How does an antibody grip a surface where greasy side chains, charges and exposed backbone sit side by side? Each needs a different partner, and any polar group we bury must be repaid for the water it loses. That is the problem posed by our target, an integral membrane protein from Hyphomicrobiales, or possibly one domain of it.

The target sequence: MISNFIGWIFALLVVDPLQAEIQQQAERARLPVEIVRQSQACLTSQGPKLIERAAGDYGWAAATVVSIAIGHTAPAELLDGSDPQCAALVGALKGADEGA

The starting antibody Fv: VH: EVQLQQSGPELVKPGASVKISCKASGYTFTDYNMNWMKQSPEKSLEWIGEINSSSGITTDNQKFKAKATLTVDKSSSTAYMQLKSLTSEDSAVYYCARGLLYYWGQGTSVTVSS VL: DIVLTQSPASLAVSLGQRATISCRASESIGKSYGSYLQWYQQKPGQPPKVLIYATSVLESGVPARFSGSGSGTDFSLNIHPVEEDDIAMYFCQQNSPFSWTFGGGTKLEIK

Structure prediction before any mutation:
Amino acid sequence: MISNFIGWIFALLVVDPLQAEIQQQAERARLPVEIVRQSQACLTSQGPKLIERAAGDYGWAAATVVSIAIGHTAPAELLDGSDPQCAALVGALKGADEGA
Amino acid sequence: EVQLQQSGPELVKPGASVKISCKASGYTFTDYNMNWMKQSPEKSLEWIGEINSSSGITTDNQKFKAKATLTVDKSSSTAYMQLKSLTSEDSAVYYCARGLLYYWGQGTSVTVSS
Amino acid sequence: DIVLTQSPASLAVSLGQRATISCRASESIGKSYGSYLQWYQQKPGQPPKVLIYATSVLESGVPARFSGSGSGTDFSLNIHPVEEDDIAMYFCQQNSPFSWTFGGGTKLEIK
């Protein structure tokens, strides 16, 4: 089960740390507590989708890990802002990033 | 929305072959693997195998290696499973499911009768 | 392969009460995101529908009366309050890197 192993590695390297990164960014930007609370719901909705993609698309998985490791992509950029569970969080993080 | 539409029921004789289709929509077919499951009478589920929709490379459960052949047609976003040398033990409902099994097709009933 | 043993095989519960379904694994199962243990609901004539990922994470649209818990080898699905719409078969399933297996199923009925 190479695909399941790749998905598991991607979860460890990308998805599991993503919650901590979002929380840290939200604290720095002094985002409302409601937005920070939404980060759990957003990851519940999107974390499994990211892992599922990584398990089926190894090129994308490898490129994503490398892009994050070299600082080209912030982990929060992986979130889909069109997802209702994530829309407010992604919008708030983009606004904070632009303000900084 | 993600949808997996399977081909209809099959009634076949022992020794025959069938090819079940699973047409995907609502996502980019080549981004995700496709898995196949067998559900026997009495509702037990078994994983048959997995196919990478982009490369066509498969990973099979050894139990089903001689029974099932998995293929994909990227141009039609369709996965296929061919079952050969059918016996009554192959009578079951067969499902396709995307990736980590979060989205399932409606199932295809295969009945092998003499 | 990791064997998943569900208990009970059949469960009858009054409306509004609590139903608890157990899934025991022959080997320890991890807890990270990445779908080590899932719970599925299957109504008659329908495909399985995922309820819970990674032991305790609810799928979008699943009512909060469903919950999952557990660690190591012992996992449970809890339904409270039980509603008539919950009449179904329930399966646990695990995705270790080298083994994908399902529990034998539990039939939930309203008495």

Every structure here is predicted, and every change in binding is a computational estimate rather than a measurement. Antibody residues carry HC or LC, for heavy or light chain, and are numbered sequentially along each; unprefixed residues belong to the target. Each design is compared with the template, the best sequence so far.

We begin in CDR-H3 with HC G99Y, where the glycine only grazes E52. The predicted consequence is weakened binding. The model cannot place this variant reliably; perhaps the loop has no room for a ring, or needs glycine's flexibility.

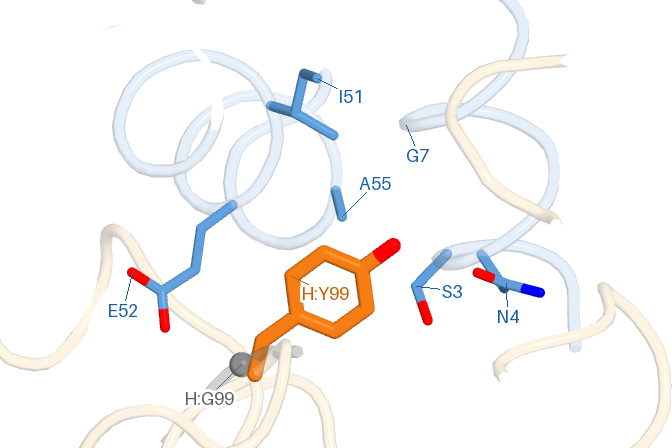
HC G99Y laid onto the template's pose near target N4, I51 and E52, with the old side chain gray, the new one orange and target residues blue. Only one of the repeated predictions is pictured each time, with dashes for its possible hydrogen bonds; the text goes by what most predictions agree on, which may be fewer bonds.

LC Y36W changes a CDR-L1 tyrosine that has no consistent partner on the target. So, variant versus template: they are predicted to bind about the same, and the template stays. The tryptophan reaches I51, but HC L100 lets go of that residue and LC Y33 loses D16, which may offset the gain.

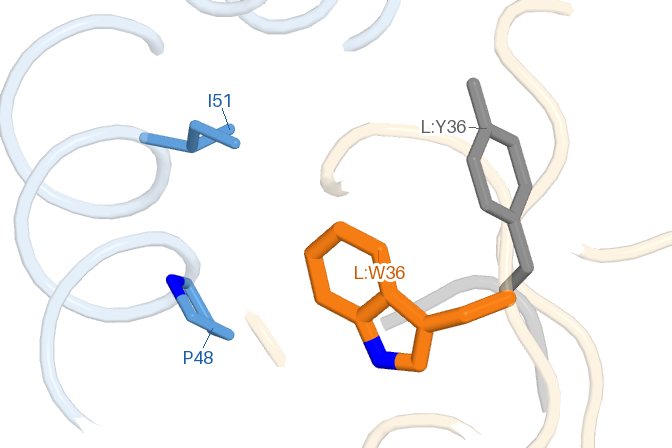
LC Y36W with target P48 and I51, the old binder laid onto the new pose.

LC Y36M replaces the same unengaged tyrosine with methionine. Note that this improves predicted affinity, and it becomes the template. The methionine lies against P48, and LC Y53 gains a hydrogen bond to S45, although HC L100 loses I51 and LC W100 loses M1. A flexible, nonpolar chain may settle beside the proline more easily than either ring.

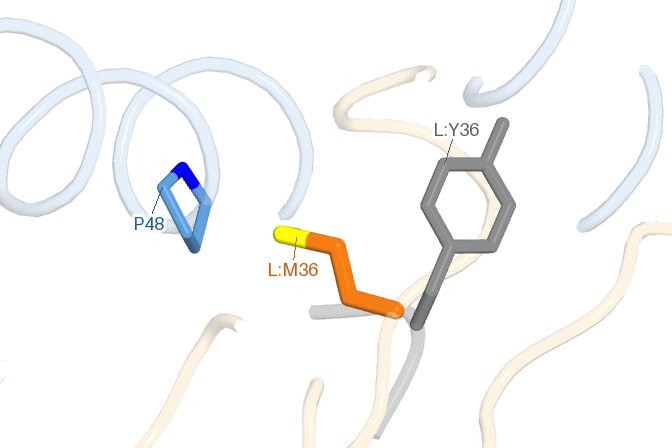
LC Y36M with target P48, the old binder laid onto the new pose.

HC R98Y replaces the CDR-H3 arginine that forms a salt bridge with E52. Here the mutation sharply lowers predicted binding. No dependable pose emerges, but tyrosine cannot supply the positive charge, so the lost ion pair is a likely cause.

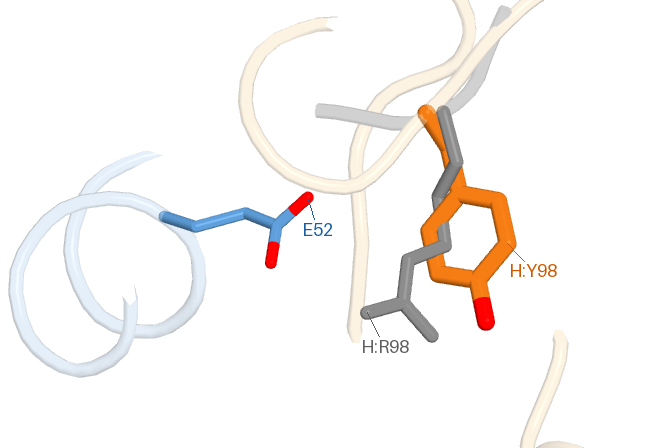
HC R98Y laid onto the template's pose beside target E52.

Now we combine LC M36F, LC Y53T and LC F98M. The methionine touches P48, the tyrosine contacts S45 and P48, and the phenylalanine just brushes M1. Per the model, binding moves steeply downward. The complex is too uncertain to read. Disturbing both partners of P48 could be costly, but we cannot single out any mutation.

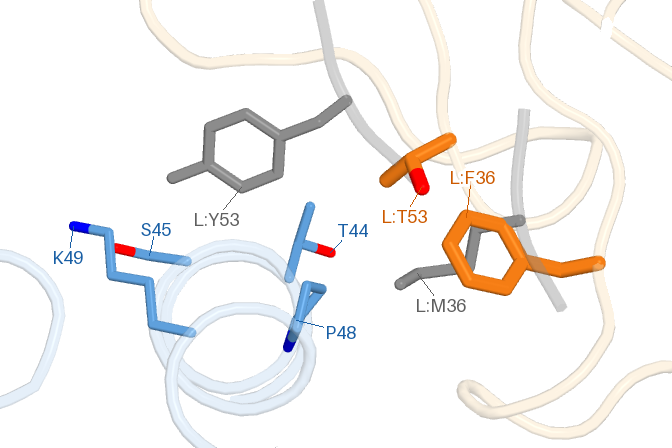
LC Y53T and LC M36F with target T44, S45, P48 and K49.

HC Y32H alters a CDR-H1 ring that rests against E52 and R53. The consequence is greatly weakened binding in the prediction. Without a trustworthy pose, we can only suspect that the smaller, more polar histidine covers those side chains poorly.

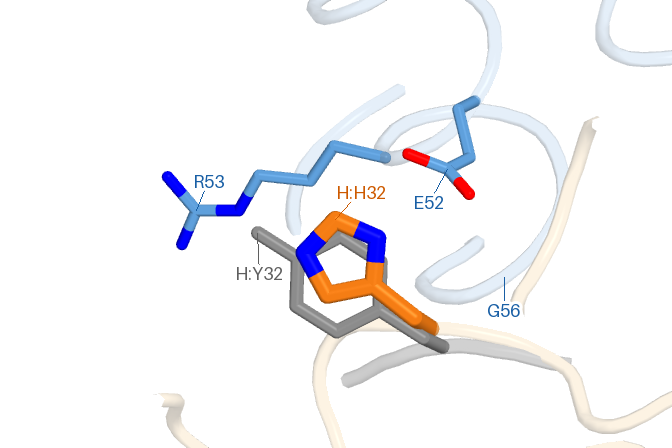
HC Y32H with target E52, R53 and G56.

Next door is HC D31Q. The aspartate forms a salt bridge with R53, but also sits near the negative D57. Against the template, the variant is predicted to bind tighter, and we carry it forward. Glutamine still leans on R53, with neither the salt bridge nor the repulsion. Apparently, relieving the like-charge encounter is worth more than that ion pair.

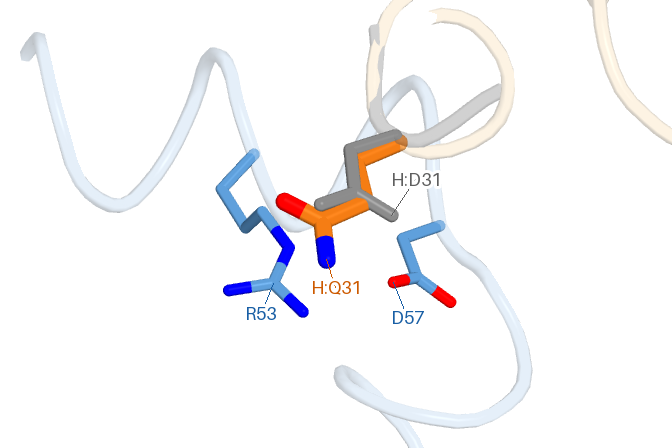
HC D31Q with target R53 and D57.

LC V57G removes a CDR-L2 side chain that touches T44 and S45. Note that predicted affinity is essentially unchanged, so we keep the valine. Glycine retains only a glancing contact with T44, suggesting that this packing contributes little.

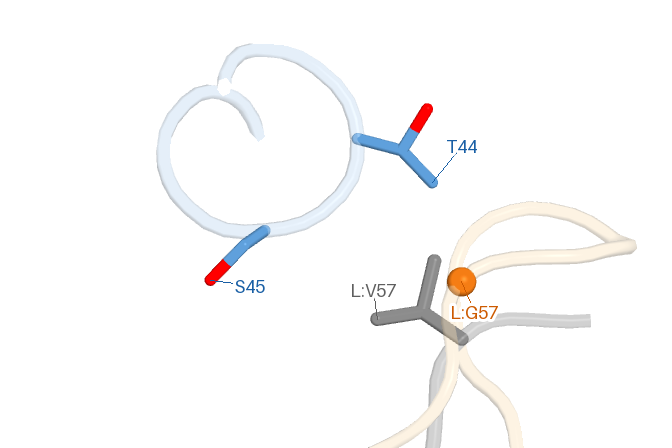
LC V57G with target T44 and S45.

HC Y32Q returns to the tyrosine lying across E52 and R53. Here the mutation lowers computed binding. Glutamine keeps E52 but misses R53, and hydrogen bonds from HC T59 and LC Y53 to the target backbone disappear. Together with the histidine result, this suggests that tyrosine's broad ring suits the position.

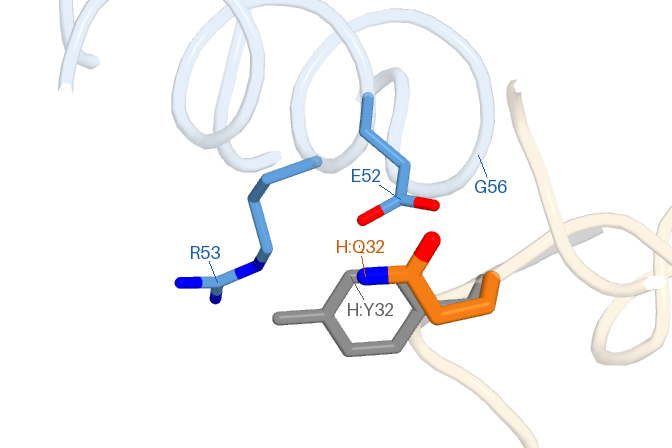
HC Y32Q with target E52, R53 and G56.

The next design combines HC N52F, HC L100H and LC W100I. The asparagine hydrogen-bonds to the G56 backbone, the leucine meets E52 through side chain and backbone, and the tryptophan rests on N4. Per the model, binding moves upward, and all three mutations enter the template.

HC F52 now nestles among I2, S3, G56 and Y58. HC H100 keeps the E52 contacts, touches I51 and hydrogen-bonds to N4, while LC I100 meets M1. Some hydrogen bonds go elsewhere, though HC S55 gains one to Y58. A ring on a partly greasy patch and a polar partner for N4 both make chemical sense, but the credit belongs to the set.

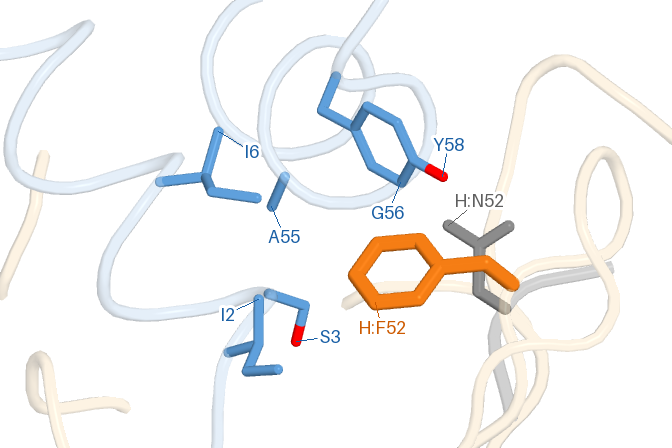
HC N52F with target I2, S3, G56 and Y58.

LC F98W enlarges a CDR-L3 ring that now sits against F5. The predicted consequence is preserved binding, so the template stands. Tryptophan keeps F5 and adds a backbone-to-backbone hydrogen bond with M1; either ring seems adequate.

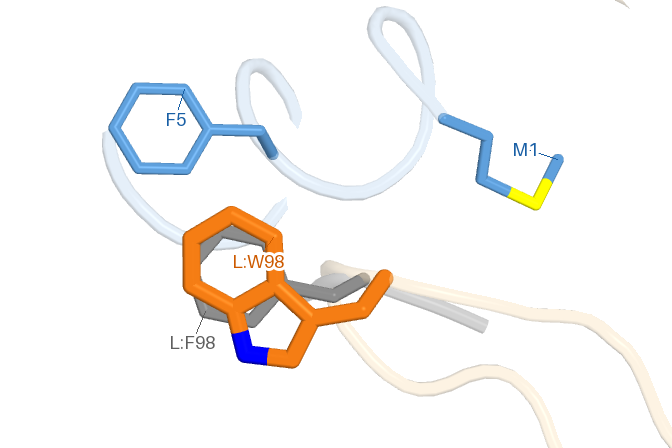
LC F98W with target M1 and F5.

HC T59D puts a charge in CDR-H2, where threonine touches I2. Variant and template are expected to bind about equally, and the threonine stays. Aspartate keeps that contact and hydrogen-bonds to the I2 backbone, while LC M36 loses P48 and LC A54 picks it up. The new bond may merely repay the cost of stripping water from a carboxylate.

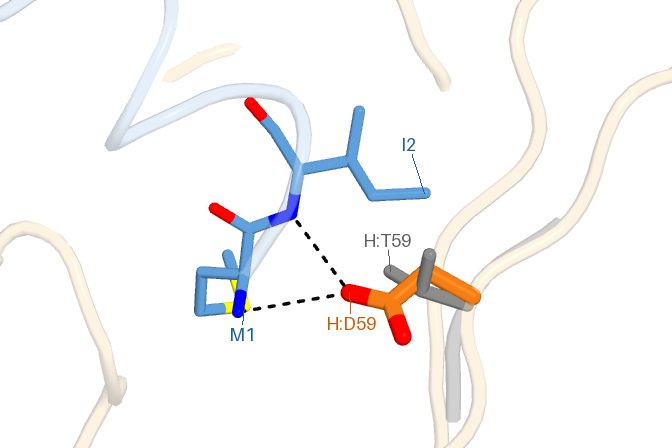
HC T59D with target M1 and I2.

Now take HC Y32Q, HC T59G and LC Y33H together. The HC tyrosine covers E52 and R53, the threonine meets I2, and the LC tyrosine spans V15, D16, T44, G47 and P48. Note that the combination weakens predicted affinity. Glutamine again misses R53, glycine scarcely reaches I2, and the new histidine touches only V15, G47 and I51. HC H100 also loses its bond to N4. Since HC Y32Q was unfavorable alone on an earlier template, we cannot assume the other mutations are harmful.

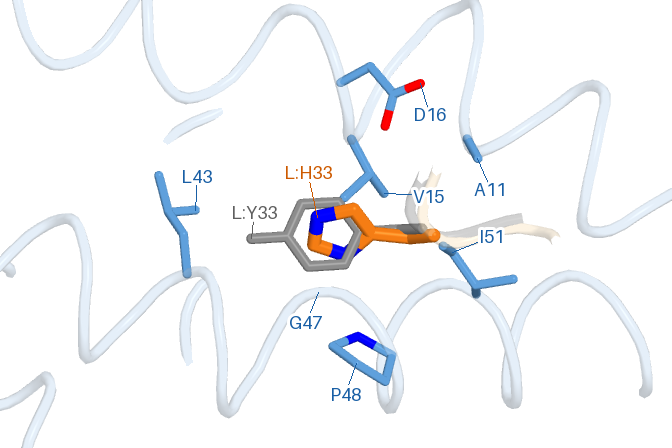
LC Y33H with target V15, D16, G47, P48 and I51.

HC E50L replaces a CDR-H2 glutamate that touches M1 and hydrogen-bonds to S3 and the I2 backbone. Here the mutation lowers modelled binding. Leucine contacts only S3, and HC F52 slips off I2. Despite its greasy side chains, the target's N-terminus probably needs a hydrogen-bond acceptor at this spot.

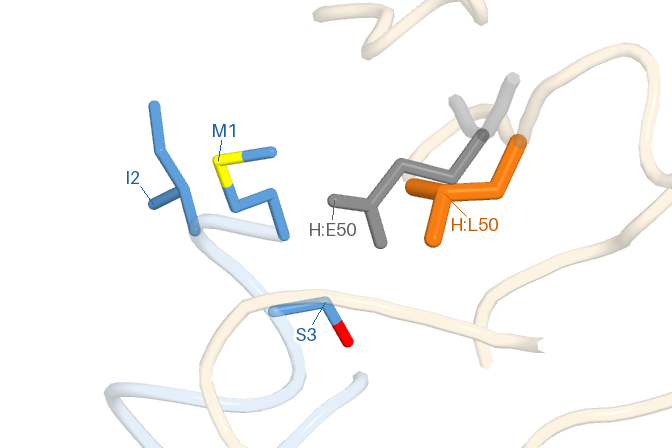
HC E50L with target M1, I2 and S3.

HC Y102R changes a CDR-H3 tyrosine lying against E52. Per the model, binding moves neither up nor down appreciably, and the tyrosine stays. Arginine forms a salt bridge with E52 but approaches the positive K49, so attraction and repulsion may cancel.

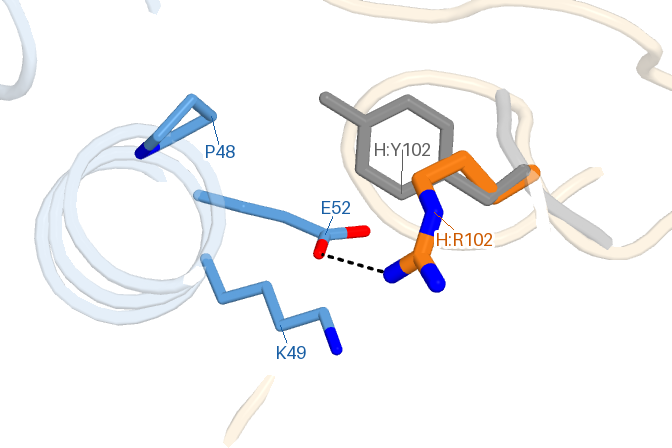
HC Y102R with target P48, K49 and E52.

The best design overall therefore carries HC D31Q, HC N52F, HC L100H, LC Y36M and LC W100I. It is predicted to bind far better than the starting antibody, with moderate confidence in the modelled interface.

Its sequence: VH: EVQLQQSGPELVKPGASVKISCKASGYTFTQYNMNWMKQSPEKSLEWIGEIFSSSGITTDNQKFKAKATLTVDKSSSTAYMQLKSLTSEDSAVYYCARGHLYYWGQGTSVTVSS VL: DIVLTQSPASLAVSLGQRATISCRASESIGKSYGSMLQWYQQKPGQPPKVLIYATSVLESGVPARFSGSGSGTDFSLNIHPVEEDDIAMYFCQQNSPFSITFGGGTKLEIK

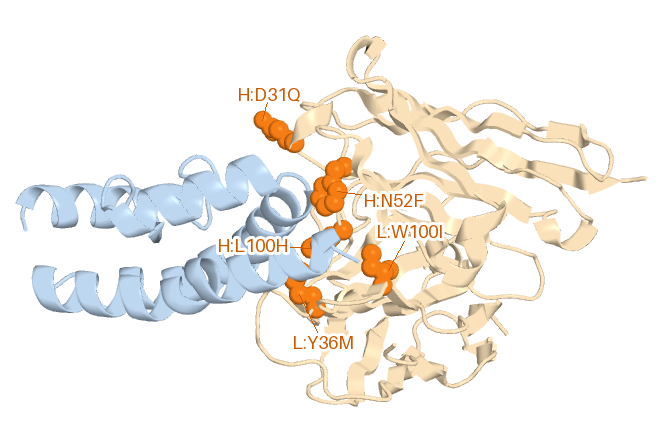
The final complex, with the target pale blue, the binder pale orange and side chains that differ from the start as orange spheres.

So what does this target want? Around E52 and R53, the predictions favor a positive charge at HC 98, tyrosine at HC 32 and neutral glutamine at HC 31, with glycine kept at HC 99. At the N-terminus, they favor the hydrogen-bonding glutamate at HC 50 and, as a set, an aromatic ring at HC 52, histidine at HC 100 and isoleucine at LC 100. Beside P48, they favor flexible methionine at LC 36, with the neighboring LC Y33 and LC Y53 present but never tested alone.

LC 57, LC 98, HC 59 and HC 102 each tolerate the substitution tried singly, without predicted gain. The predictions argue against bulk at HC 99, shrinking the HC 32 ring, and trading HC R98 or HC E50 for uncharged side chains. And they favor checking the neighbors before placing a charge, because R53 has D57 nearby, and E52 has K49.